The target is general odorant-binding protein 68-like from the mosquito Uranotaenia lowii, or possibly one domain of it. Its site is mostly helical, with flanking loops, and mixes hydrophobic side chains with charged ones.

Target sequence: MLTNVVLSLLPLVVLANEKECINLRDYVNEDEKCCSMPLGLPEESFGACVKSAEQQVPDKNMDSLLDCAYECYFKGLGIVTGTTVQMDKIKKYMEKLEGNARILNILAWEACDQSKSTLLKAVKWQTHKCNTFPRKMQDCVELVIDRNCPPNHFDDKREICRKLRSGLPPCYATDQNRS

Starting nanobody: QVQLVESGGALVQPGGSLRLSCAASGFTDSIIAMRWYRQAPGKEREWVAAIDTFTGTTTYEDSVKGRFTISRDDARNTVYLQMNSLKPEDTAVYYCAAVSLTPGRRTGGGGQRIHWGQGTQVTVSS

This is the structural model for those sequences.
Amino acid sequence: MLTNVVLSLLPLVVLANEKECINLRDYVNEDEKCCSMPLGLPEESFGACVKSAEQQVPDKNMDSLLDCAYECYFKGLGIVTGTTVQMDKIKKYMEKLEGNARILNILAWEACDQSKSTLLKAVKWQTHKCNTFPRKMQDCVELVIDRNCPPNHFDDKREICRKLRSGLPPCYATDQNRS
Amino acid sequence: QVQLVESGGALVQPGGSLRLSCAASGFTDSIIAMRWYRQAPGKEREWVAAIDTFTGTTTYEDSVKGRFTISRDDARNTVYLQMNSLKPEDTAVYYCAAVSLTPGRRTGGGGQRIHWGQGTQVTVSS
Repeated sequence: MLTNVVLSLLPLVVLANEKECINLRDYVNEDEKCCSMPLGLPEESFGACVKSAEQQVPDKNMDSLLDCAYECYFKGLGIVTGTTVQMDKIKKYMEKLEGNARILNILAWEACDQSKSTLLKAVKWQTHKCNTFPRKMQDCVELVIDRNCPPNHFDDKREICRKLRSGLPPCYATDQNRS
Repeated sequence: QVQLVESGGALVQPGGSLRLSCAASGFTDSIIAMRWYRQAPGKEREWVAAIDTFTGTTTYEDSVKGRFTISRDDARNTVYLQMNSLKPEDTAVYYCAAVSLTPGRRTGGGGQRIHWGQGTQVTVSS
């Protein structure tokens, strides 16, 4: 029943002011997905972007590494440059997906693009090595997908996965380093 | 071709020590973590130890803390597991794993790709 996919919650950047959030890094050593739906972007260039980012982040900060890697990756795909999101190019990548995966990915990107001004107001970065917006867009898209994942693709047995649907926002990468 | 080759598994007496090695080759992506897992007969594979190759941070499963030490030769993509004060409960096939990043922060459709070795047998018995 593909038409029964329901967008239940969108992450709001305003939620960055809340004290309670979901720390996605608590499970860094456990490799379990919550939603089995594919994300639709080609992955081949990401590894090269990670390698390039390692050279740009001398302080060995993982969040800065991911910022640089995603900036490289999305710029190379032509889908995000600076804060400009190219929805037409994103939709073209999603043509390779079928059914609910295609629908949900497009809706997630559209919702996150529509929320980008709120996301940018909450993200304080003007001194980072690389632009944080591409990684924040990825985080937003993944959260929308997890929160709207069809029941037959969602692992509701794990506490972290149930917490993703609780309405709590994810902790931002810079805020995670303060804990 | 991506390859992970474990070595150093052996039969040892309780209280003994072993050092396992895992050599990674053929990777085109950056490896961001190396991990050890083990699987005892009739049980599920369980995580034992990890090293983040970018930060150098090490983590351990509770039952091995203080007895096992993971380390890495940064230049060669080789990871070691020094196992001290071995117990019969440590008997298992030990697997090396290398983690590369994929897009996304969560597993399954993005985040991490795990590459497995073939395993090396560790037996702790008198």

Residues are numbered sequentially along each chain, not by an antibody scheme. All structures and binding effects here are computed, and only experiments could confirm them.

The starting nanobody is the first working design. Its F54, in CDR2, lies against target E54, V57, K60, N61, M62 and L65. In CDR3, L101 and P103 meet target F46, while R106 and R113 form salt bridges with target D146 and E43.

The first design changes A to F at position 50, F to Q at 54, P to W at 103 and R to N at 113. Predicted affinity decreases sharply, and the binder cannot be placed reliably. Its A50 has no steady contact, but the other mutations remove an aromatic ring, add bulk beside target F46 and Y73, and take away the charge facing target E43. Any could be responsible.

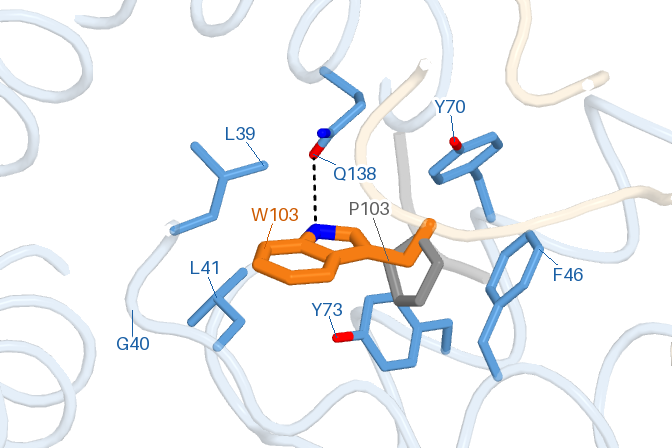
P to W at position 103 near target F46, Y70 and Y73, with the old side chain gray, the new one orange and target residues blue. Dashes in these pictures mark polar contacts in a single prediction; only those that persist from model to model count as bonds in the text.

Changing S to Y at position 30 and T to K at 107 is predicted to be helpful. In CDR1, tyrosine keeps serine's contact with target V50 and reaches target E54, packing against it and forming a hydrogen bond. The pose shifts, bringing binder I32 onto target M62. Neither residue at 107 makes steady contact, so tyrosine is the likelier contributor. Both mutations enter the working design.

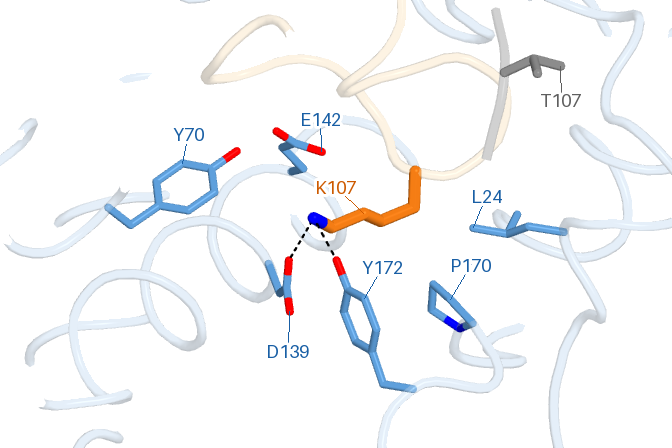
T to K at position 107 near target L24, D139 and E142, with the old binder laid onto the new pose.

L to A at position 101 with R to T at 106 is expected to hurt badly. Alanine still meets target F46, but threonine loses arginine's salt bridge to target D146 and its backbone hydrogen bond to target E142. This acidic stretch probably suits a long, positive side chain.

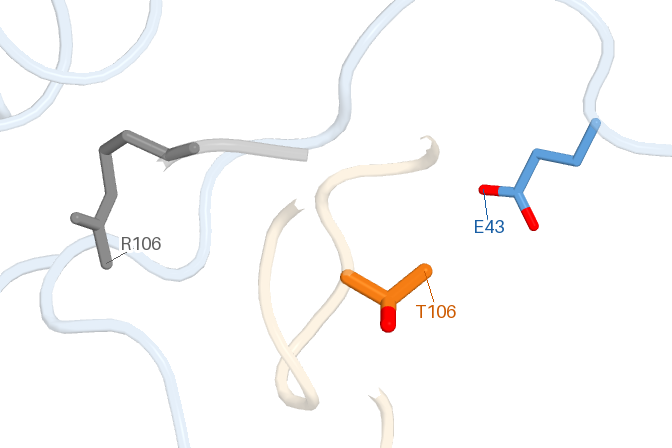
R to T at position 106 with target E43, the old binder overlaid on the new pose.

Next, L to W at position 101 and P to T at 103 are predicted to destabilize the complex greatly. No dependable pose emerges. Tryptophan may crowd a spot where leucine only grazes target F46, V50 and L66, or the loop may miss proline's rigidity.

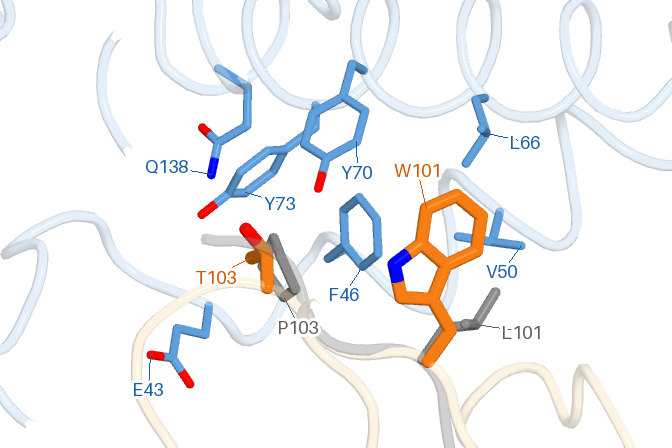
P to T at position 103 and L to W at 101, near target F46, V50 and Y73.

Y to H at position 30, P to E at 103, R to Y at 113 and I to Y at 114 together cause a large decrease in predicted affinity. The new contacts are uncertain, but the old ones suggest a charge problem: target E43 loses its arginine partner and could face a glutamate at binder position 103.

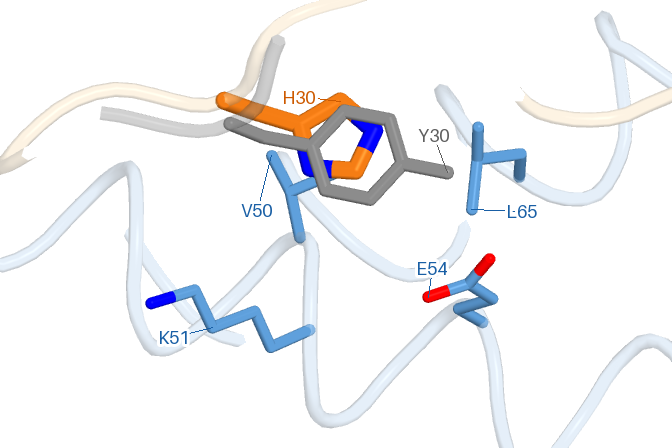
Y to H at position 30 near target V50, K51 and E54, with the variant laid onto the earlier pose.

Pairing Y to H at position 30 with F to E at 54 is also predicted to be very harmful, again leaving the pose unresolved. Both original rings rest on target E54. Glutamate could repel that residue and would be a poor match for hydrophobic target M62 and L65.

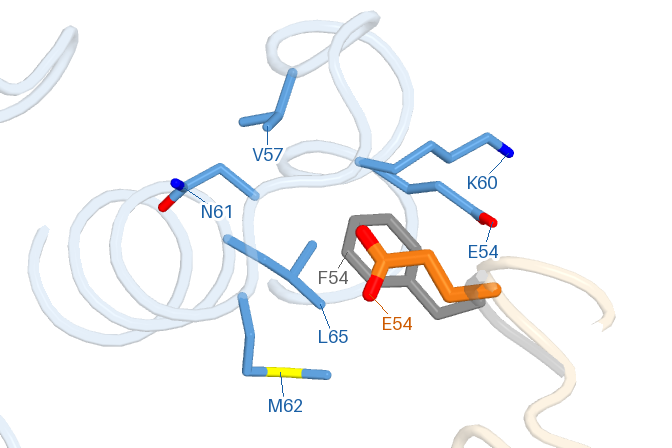
F to E at position 54 near target E54, M62 and L65, the variant overlaid on the earlier pose.

With L to F at position 101, P to L at 103, G to T at 104 and Q to S at 112, predicted affinity falls steeply. There is no trustworthy pose to inspect, though the first three mutations all enlarge a segment near target F46 and Y70, which suggests crowding.

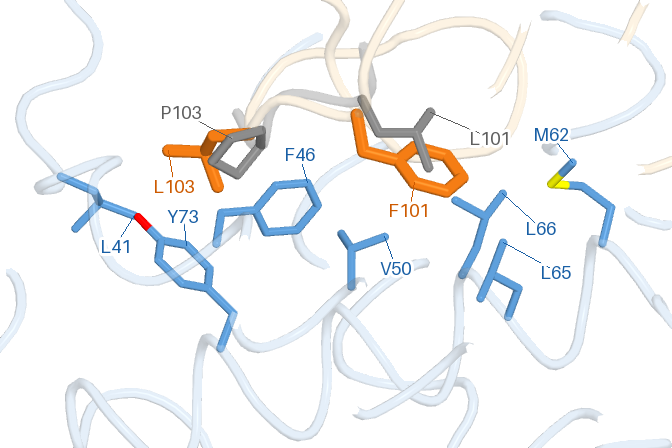
P to L at position 103 and L to F at 101, near target F46, L66 and Y73.

T to R at position 55, K to T at 107, G to I at 108 and G to Y at 110 are predicted to stabilize the complex. Positions that had little or no contact now engage. Binder R55 hydrogen-bonds to the backbone of target K60, and T107 to that of target E32 and C34. Binder I108 covers target L24 and I160, while Y110 lies on target M62 and L66, burying hydrophobic surface that glycine cannot. As the pose shifts, binder R106 trades target D146 for D139. No mutation can be credited alone, and all four join the working design.

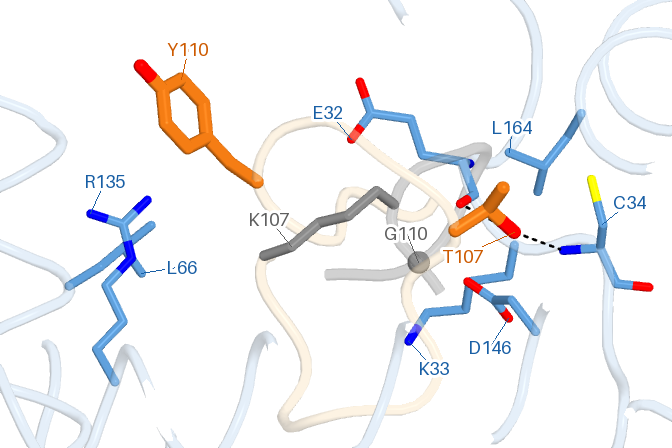
K to T at position 107 and G to Y at 110, with target E32, C34 and L66.

Y to S at position 30 with T to L at 102 is predicted to be harmless but no improvement, so the working design stays. Hydrogen bonds to target E54 and K33 disappear, while binder D29 settles against target G47 and K51, perhaps compensating.

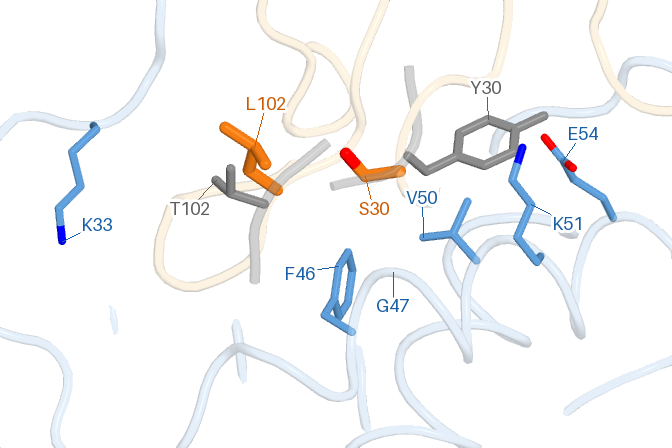
Y to S at position 30 and T to L at 102, with target K33, F46 and E54.

R to V at position 55 plus G to W at 104 is expected to hurt. Valine touches target K60 without arginine's hydrogen bond. Tryptophan gains packing on target L39, L41, E43 and Q138, but the pose moves and hydrogen bonds to target V28 and N29 break, possibly outweighing the gain.

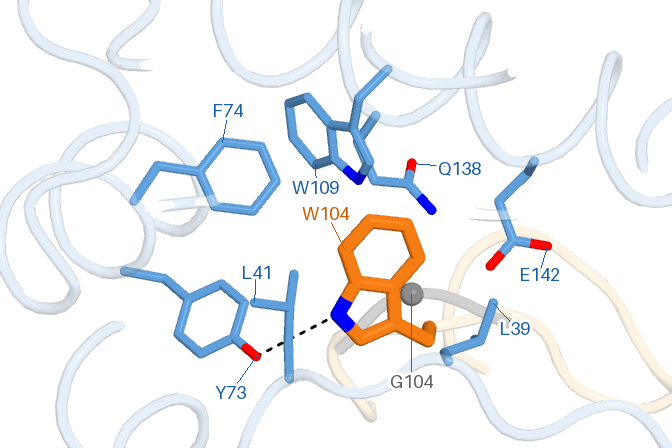
G to W at position 104 among target L39, L41 and Q138.

Predicted affinity also decreases with Y to S at position 30 and F to W at 54. Tryptophan keeps phenylalanine's neighbors and adds a backbone hydrogen bond to target K60, so its own contacts do not explain the drop. Serine, however, gives up target K51 and E54, and binder I32 leaves target M62.

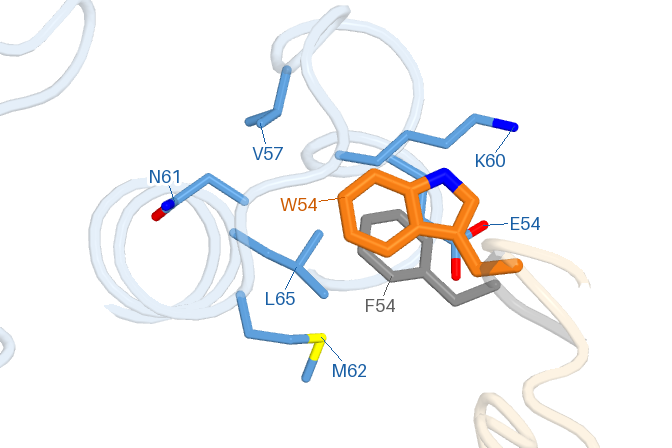
F to W at position 54 beside target K60, M62 and L65.

F to L at position 54 and I to K at 108 are predicted to be harmful. Leucine no longer reaches target V57 or N61, and lysine only brushes target L24, where isoleucine sat firmly. Weaker packing is a plausible cause, although binder R106 also loses its salt bridge in the shifted pose.

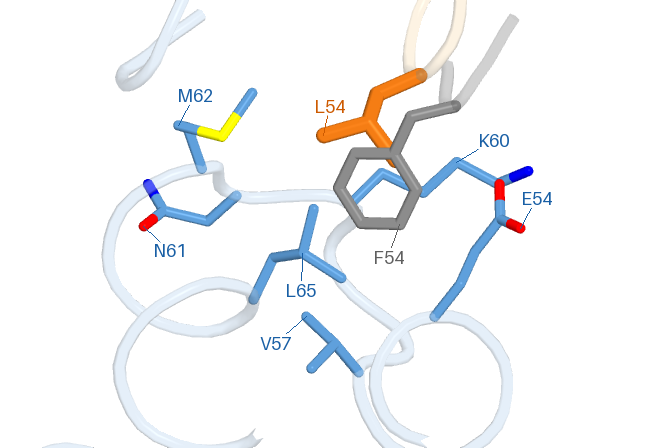
F to L at position 54 beside target V57, N61 and M62.

Changing G to P at position 104 and I to V at 114 is predicted to destabilize the complex severely. Proline adds packing on target L39 and Q138, but may forbid a backbone shape that glycine allows. The shorter valine loses isoleucine's hold on target N29 and E30, along with its backbone hydrogen bond to target D31.

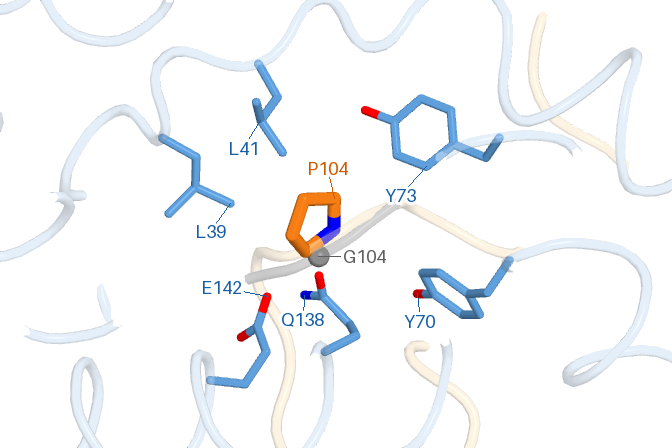
G to P at position 104 near target L39, Y70 and Q138.

Another design combines R to K at position 105, T to Y at 107, Y to N at 110 and Q to Y at 112. Predicted affinity is essentially unchanged. Hydrogen bonds to target E32 vanish, while binder N110 and Y112 reach target Y172 in a shifted pose. It looks like an even trade, and the mutations are not kept.

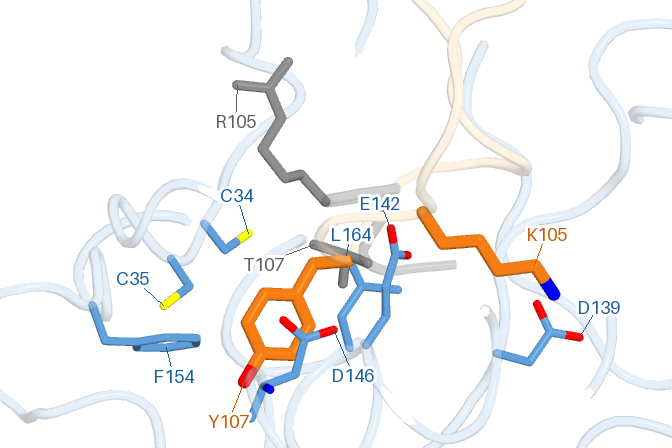
T to Y at position 107 and R to K at 105, with target C34, E142 and L164.

T to I at position 53 with P to A at 103 is expected to help, and both enter the working design. Threonine only skims target E54, and isoleucine makes no lasting contact. Alanine keeps target F46 and Y73 but releases L39 and E43, while binder R113 gains packing on target D31. A smaller, less constrained residue may seat the loop better, though the contacts leave the cause open.

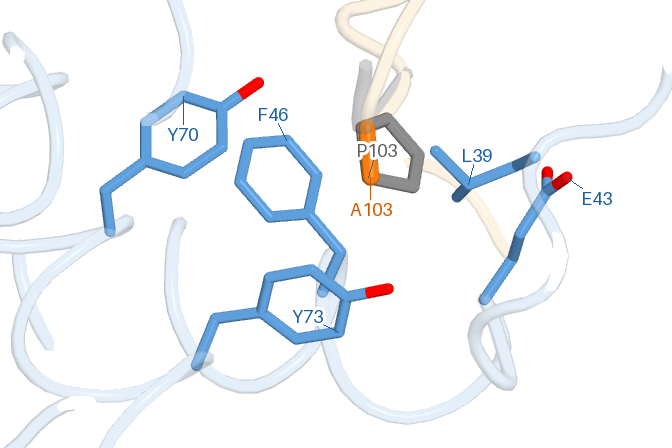
P to A at position 103 beside target E43, F46 and Y73.

Y to S at position 30 and Y to D at 110 decrease predicted affinity greatly. Neither replacement holds a steady contact. Since serine at 30 and asparagine at 110 were each tolerated in an earlier combination, the trouble may be losing both rings at once, or placing a charge by target M62 and L66.

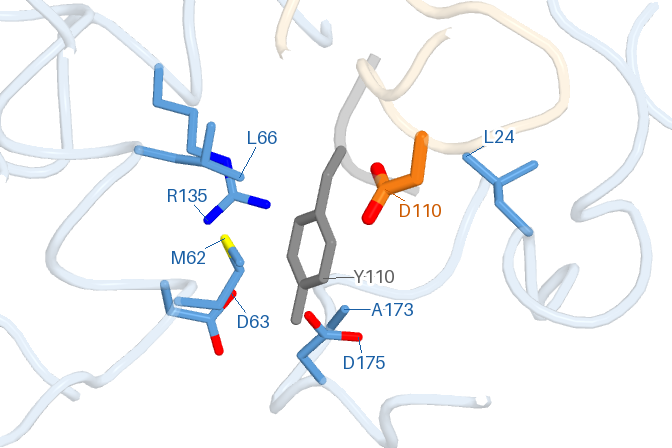
Y to D at position 110 near target M62, D63 and L66.

F to I at position 54 with A to V at 103 is predicted to be very harmful. Isoleucine retains only target K60 from the ring's broad patch. Valine adds target L39, E43 and Y70, but that packing either fails to compensate or itself crowds the loop.

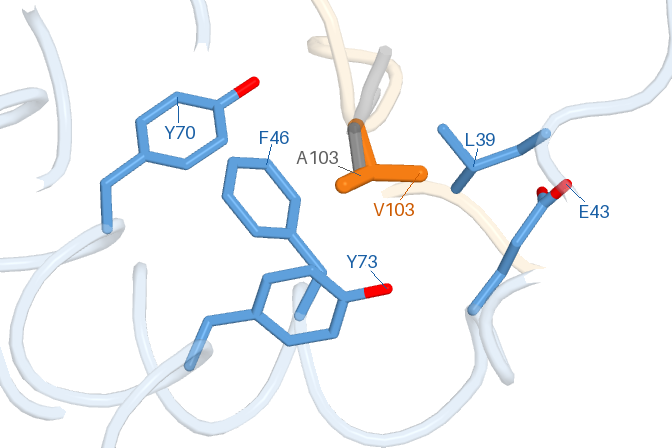
A to V at position 103 among target L39, F46, Y70 and Y73.

The best design overall therefore carries S to Y at position 30, T to I at 53, T to R at 55, P to A at 103, G to I at 108 and G to Y at 110, with 107 back at its original threonine. Its predicted affinity is far above the starting nanobody's, and its interface is modelled with confidence.

Final sequence: QVQLVESGGALVQPGGSLRLSCAASGFTDYIIAMRWYRQAPGKEREWVAAIDIFRGTTTYEDSVKGRFTISRDDARNTVYLQMNSLKPEDTAVYYCAAVSLTAGRRTIGYGQRIHWGQGTQVTVSS

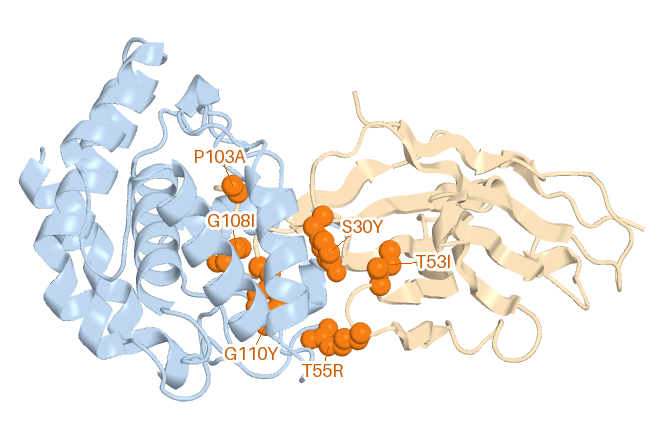
The whole final complex, with the target pale blue, the binder pale orange and side chains that differ from the start as orange spheres.

For this target, the predictions favor phenylalanine at binder position 54 against target M62 and L65, a hydrophobic residue at 108 against target L24, and tyrosines at 30 and 110, though each tyrosine is replaceable in some combinations. They favor arginine at 55 for the target's K60 backbone, arginines at 106 and 113 for its acidic residues, and isoleucine at 114 along its N29 to D31 loop. Near target F46, Y70 and Y73, small residues fare best: alanine at 103 and glycine at 104. Because the mutations come in groups, these preferences are inferences, but the predictions argue against bulk at binder positions 101, 103 and 104, lysine at 108, and acidic side chains at 54, 103 or 110.